Swapping residues in a minibinder for a VRR-NUC domain-containing protein

The target is a VRR-NUC domain-containing protein from the Terrabacteria group.

Target sequence: MCIYARIEKIGLLSILLSRKEYGMREKQIEQKLVQESRKSGGICPKFTSPGFAGMPDRLLLLPHGRMAFVELKAPGQKPRPLQAARHRLLRGLGFRVYVLDDEGQIEKIISEIGGDAL

Starting binder: DEEDEKFEMKVIKEFEKGGGAKDFMKVVEKYKGDKEKIEIAADAYFSYQDKKKYSDKEKDKMVDELIELVIKAI

Backbone model:
Amino acid sequence: MCIYARIEKIGLLSILLSRKEYGMREKQIEQKLVQESRKSGGICPKFTSPGFAGMPDRLLLLPHGRMAFVELKAPGQKPRPLQAARHRLLRGLGFRVYVLDDEGQIEKIISEIGGDAL
Amino acid sequence: DEEDEKFEMKVIKEFEKGGGAKDFMKVVEKYKGDKEKIEIAADAYFSYQDKKKYSDKEKDKMVDELIELVIKAI
């Protein structure tokens, strides 16, 4: 294996390890979101869309038929290109879509969706 | 951008049909030297499992298996 091939594989490994770390951080935020959703009387199921890739990770479903799509990200990470396209589509249809990369924002998001106003 | 969206959609479809580390490595070889496309493909590999409804533990194992395959290739 020449030096170029070895360098490329080391670079690939770096990319994969960083993505694994992002996944661990996303999971921590996801767990908090699920807990806070339950405390608010709602549920936060995983969302899957076979054949329509790039849709958000979860639905946040709150009392009185209120909802949003939630995309989980490691802190400072942005949606993938296809995810960003799906978010534009969903927002254009009038749905709430949040990119959640900070567990400190969860309470605010739930309050916004719930419309605490009387 | 639109080019990146089309590329991501293409590789996701390939992963959904084959679904394994070998398919990911074929994409890496095809686009070697293009770091941006390789990063998009890596992100897609980590996320495509949603269609197959893999558990979090199964996804973690698949990720670890790919990482080990790459380590062995170095």

All structures and binding changes here are computed predictions, not experimental observations.

The first mutant is M9E/D56L, and predicted affinity falls relative to the starting binder. Binder position 9 only grazes target L82 and R86 with either side chain. D56 has a salt bridge to target K46, which leucine cannot make, and L56 rests against target K27 instead. The lost charge pair may be the cost, though the swaps are not tested separately. The start remains the incumbent, the design each mutant is built on and compared with.

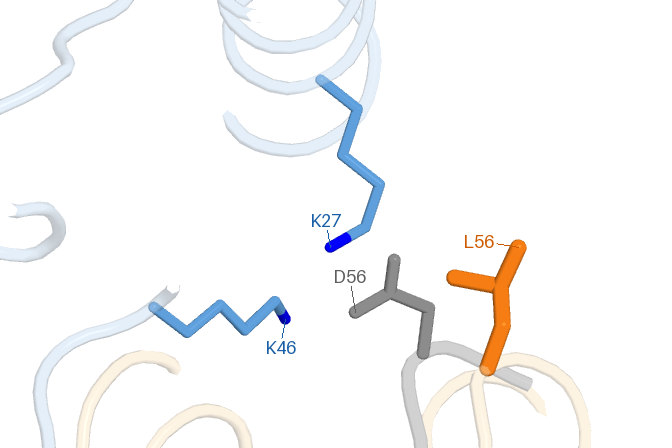
D56L near target K27 and K46, with the old side chain gray, the new one orange and target residues blue. These views use one predicted model apiece and draw its polar contacts as dashes; only those that persist from model to model count as bonds in the text.

With E5K/M25S, predicted affinity decreases sharply. In binder helix 1, E5 pairs with target R88 and lies against P81 and A85. Lysine touches target L82 and A85 but has the wrong charge for that arginine. In helix 2, the small, polar serine gives up methionine's hydrophobic contact with target L12. Either loss could matter.

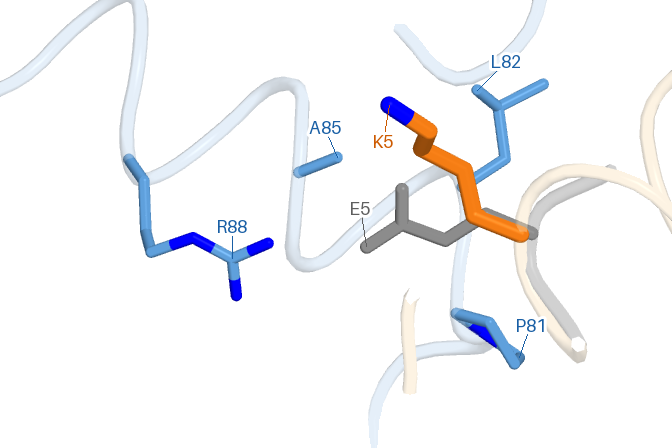
E5K with target P81, L82, A85 and R88.

A42I/I74S comes out far behind in the prediction. Isoleucine in helix 3 reaches target L12, I15, L16 and R19, much more than alanine does, but binder F24 and M25 lose their hold on that patch, perhaps crowded out. At the binder's C-terminus, serine hydrogen-bonds to target K9 while giving up isoleucine's contacts with R6 and I10.

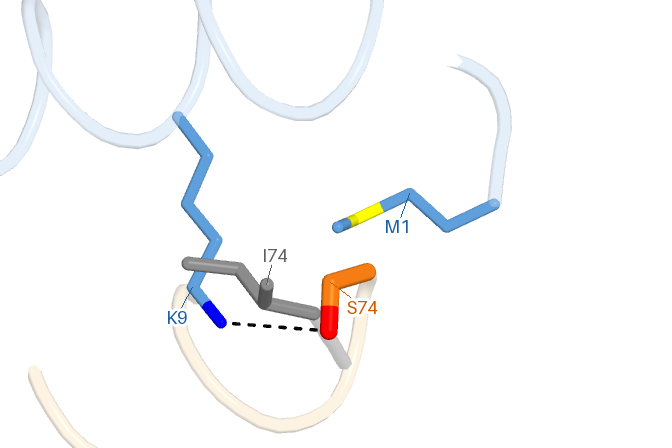
I74S with target M1 and K9, the old binder laid onto the new pose.

M9F/K51D is expected to help, and it becomes the incumbent. The contacts do not explain why: F9 has no lasting contact with the target, and neither does lysine or aspartate at binder position 51 in helix 3.

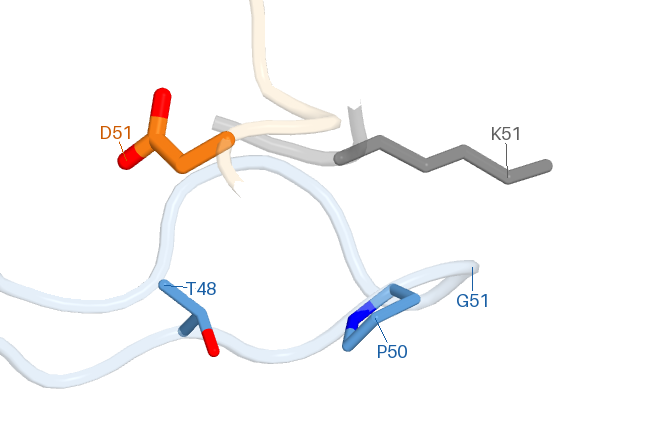
K51D near target T48, P50 and G51.

Predicted affinity drops for F24Y/D56N. Tyrosine covers target L12 and L16 as phenylalanine does, but brings a hydroxyl to a greasy surface. Neutral asparagine turns the salt bridge with target K46 into a glancing contact. Binder E5 also slips off target P81, and binder I74 off target R6.

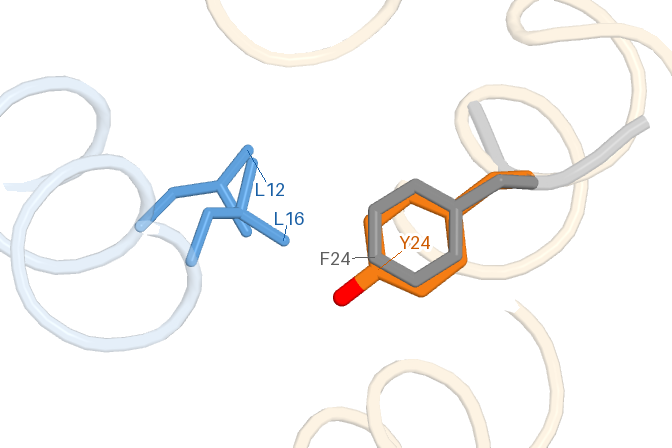
F24Y with target L12 and L16.

For F9E/A73L, predicted affinity rises, and both swaps are carried forward. Binder E9 sits lightly against target L82 and R86, putting an acid near an arginine. In helix 4, L73 touches target K9 as alanine does, with more hydrocarbon to lay along the lysine's stem. Binder E29 gains a salt bridge to that lysine, while binder D60 loses one to target K27. Since E9 also appears in the losing first mutant, the credit cannot be assigned to one swap.

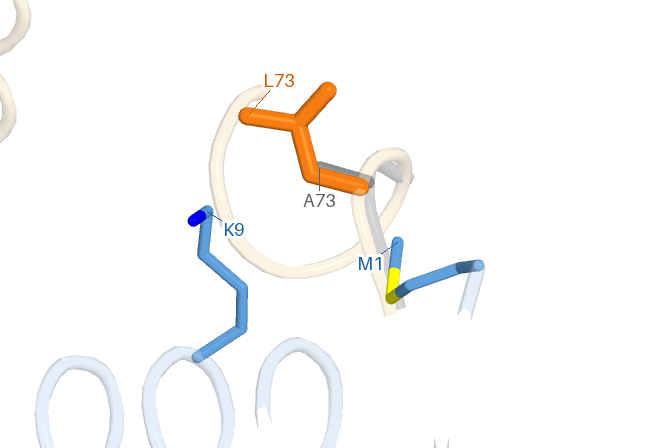
A73L with target M1 and K9.

I71K/L73F is expected to hurt badly. Binder K71 still touches target L13, but now sets a charge beside a leucine. F73 stays on target K9 and adds a backbone hydrogen bond, yet that lysine's salt bridge to binder E29 disappears, as does the contact between binder I74 and target R6. The bulky ring may be disturbing its neighbors.

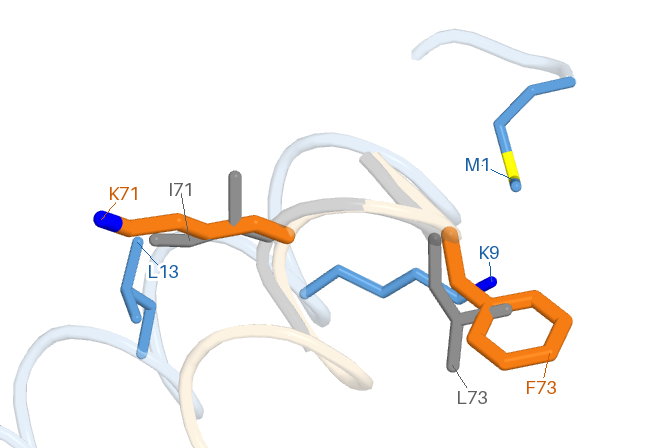
L73F and I71K with target M1, K9 and L13.

D43L sends predicted affinity steeply down. D43, in binder helix 3, forms a salt bridge with target R19 and lies against R80. With leucine there, the binder cannot be placed reliably, so its new contacts are unknown. This single swap suggests that an acid between those arginines is central to the interface.

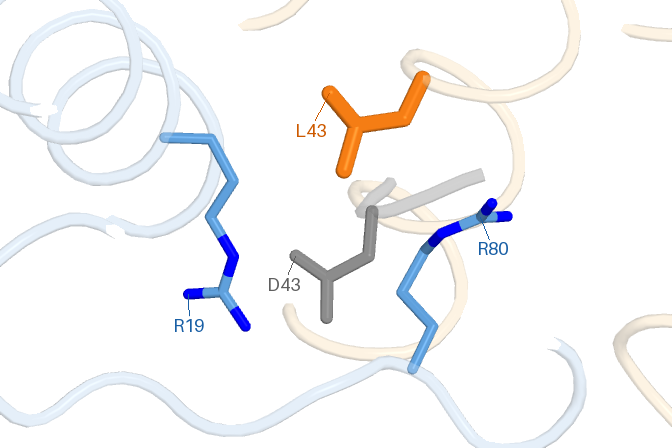
D43L with target R19 and R80, the mutant laid onto the earlier design's pose.

The prediction puts E8H/V70Q far behind, again without a trustworthy binding arrangement. Binder E8 pairs with target R80 and hydrogen-bonds to the backbone of L82, while binder V70 nestles among target L12, L13 and L16. Histidine removes the negative charge and glutamine brings a polar amide to the leucines, so either could be responsible.

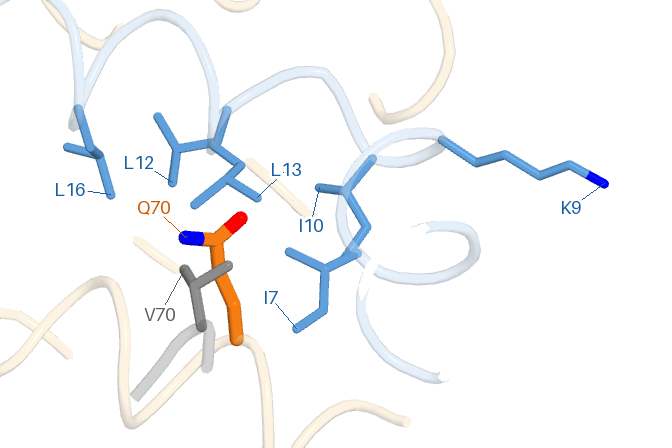
V70Q with target I7, K9, I10, L12, L13 and L16.

Predicted affinity increases with E8D, which becomes the incumbent. Aspartate keeps the salt bridge to target R80 and the hydrogen bond to the L82 backbone, and also touches P81. Binder E9 now settles against target L82 and pairs with R86, although binder F46 loses target L16. Being a methylene shorter, the acid probably draws helix 1 closer to the target.

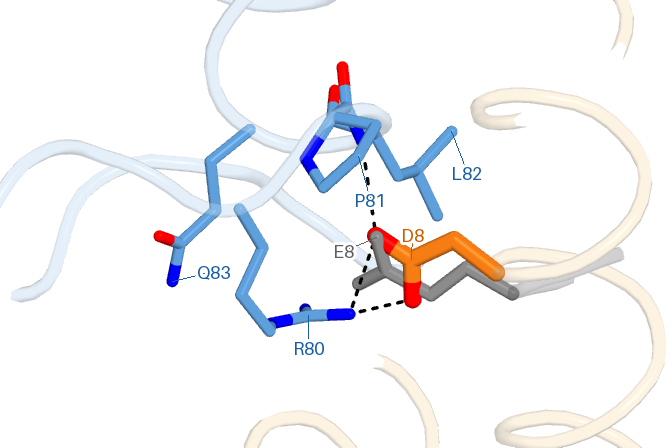
E8D with target R80, P81, L82 and Q83.

I74Q lowers predicted affinity. The terminal isoleucine contacts target R6, K9, I10 and L13, with a backbone hydrogen bond to R6. Glutamine leaves that site for target Y4, where it makes a backbone hydrogen bond, apparently a poor trade for the hydrophobic fit.

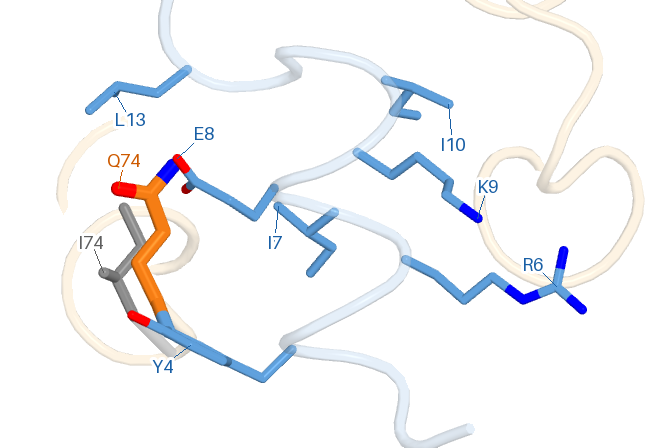
I74Q with target Y4, R6, I7, E8, K9, I10 and L13.

With I74Y, predicted affinity falls a long way. The ring lies against target M1, A5 and K9, abandoning R6, I10 and L13. Binder L73 also comes off target K9, and binder F46 off target K20. Serine, glutamine and tyrosine all miss target I10, so this site seems to need aliphatic character and the right shape.

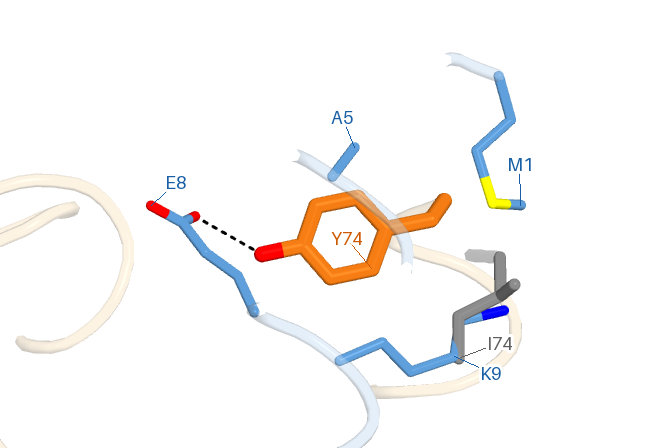
I74Y with target M1, A5, E8 and K9, the old binder laid onto the new pose.

F24Y/L73K comes out behind in the prediction. Y24 again preserves the contacts with target L12 and L16. Binder K73 puts a positive charge by target K9 and has only a backbone hydrogen bond to it, where leucine has a snug contact. Binder I67 loses target L16, and I74 loses target R6 and I10, suggesting a looser helix 4. Y24 never appears alone, so its share is uncertain.

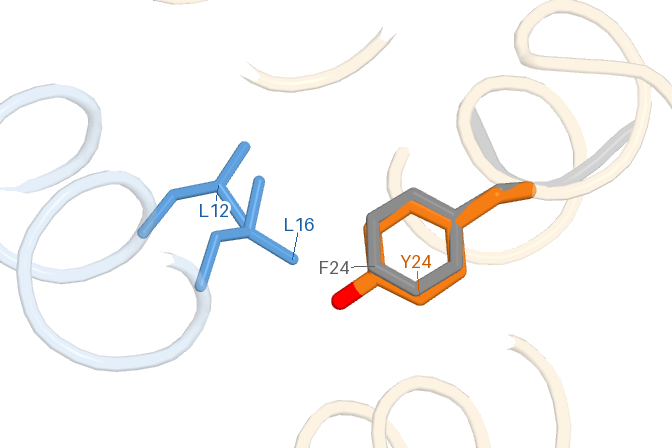
F24Y with target L12 and L16.

Next is I12E/S47D, and predicted affinity decreases. Binder E12 keeps isoleucine's contact with target A53 and adds a salt bridge to R80. Binder D47 trades serine's hydrogen bond to target R80 for salt bridges with target K73 and R80, plus a hydrogen bond to Q83. These gains do not explain the outcome. Possibly, with binder D8 and D43 already at that arginine, extra acids repel one another and are costly to strip of water.

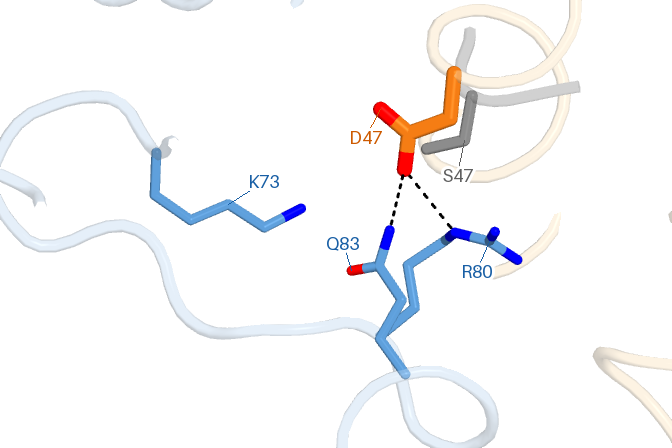
S47D with target K73, R80 and Q83.

V28M/F46Y is expected to hurt. Methionine in helix 2 touches target L12 just as valine does. Tyrosine in helix 3 keeps phenylalanine's contacts with target R19 and K20 and adds a hydrogen bond to the backbone of L16. Nothing in these contacts accounts for the decline.

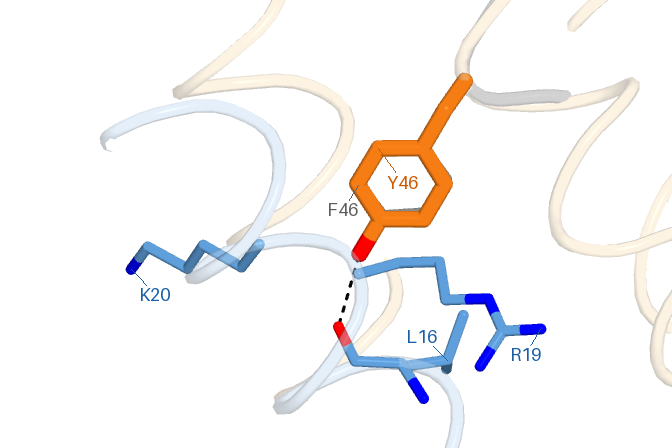
F46Y with target L16, R19 and K20.

For D8E/I12M, predicted affinity drops sharply. Glutamate retains the links to target R80 and L82 but loses P81, while methionine touches target A53 as isoleucine does. Undoing the favorable E8D presumably explains part of the fall, and the more flexible M12 may add to it.

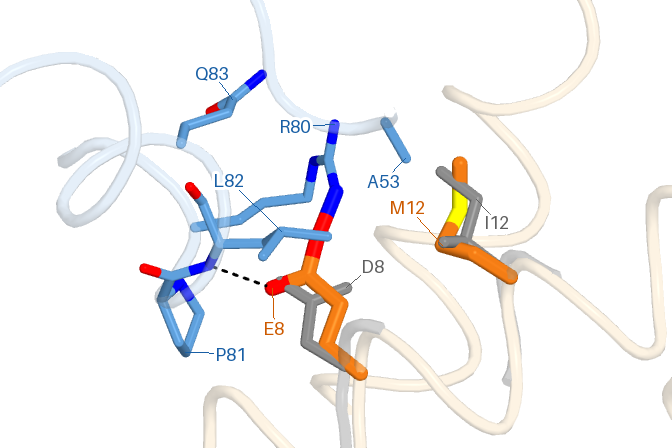
D8E and I12M with target A53, R80, P81, L82 and Q83.

The best design overall is the last incumbent, which differs from the start by E8D/M9E/K51D/A73L. It comes out far ahead of the start in the prediction, and its interface is modelled with confidence.

Final binder: DEEDEKFDEKVIKEFEKGGGAKDFMKVVEKYKGDKEKIEIAADAYFSYQDDKKYSDKEKDKMVDELIELVIKLI

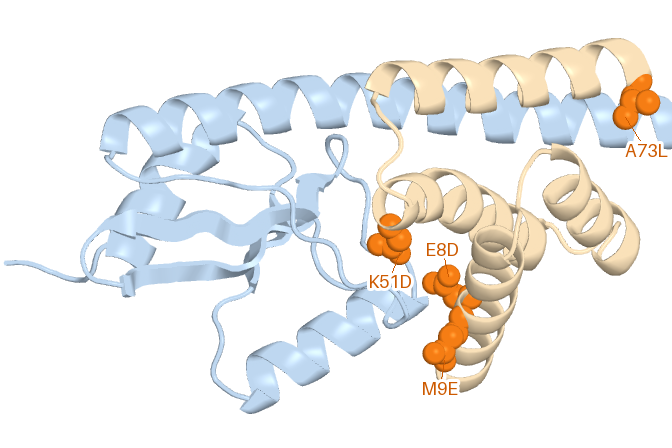
The final complex, with the target pale blue, the binder pale orange and side chains that differ from the start as orange spheres.

The predictions favor a binder that serves both the target's arginines and its leucine-rich helix. On the charged side, they favor aspartate at binder position 43 for target R19, and aspartate over glutamate at position 8 for target R80 and the L82 backbone. Both preferences rest on single swaps. Binder E5 and E9 complete this side by pairing with target R88 and R86.

On the hydrophobic side, binder F24, M25, V28, L66, I67, V70 and I71 cover target L12, L13, L16 and L17, while F46 lies along target R19 and K20. At the binder's end, the predictions favor leucine at 73 against target K9 and, on firmer evidence, isoleucine at 74 reaching target I10 and L13.

They disfavor removing the acids that face arginines, and putting polar or aromatic side chains at binder position 74. More tentatively, since the evidence comes from paired swaps, they disfavor crowding more acids around target R80, placing lysine beside the target's basic residues, and adding polar groups or bulk over the leucine patch. An extra hydrogen bond or salt bridge is not by itself a sign of higher predicted affinity.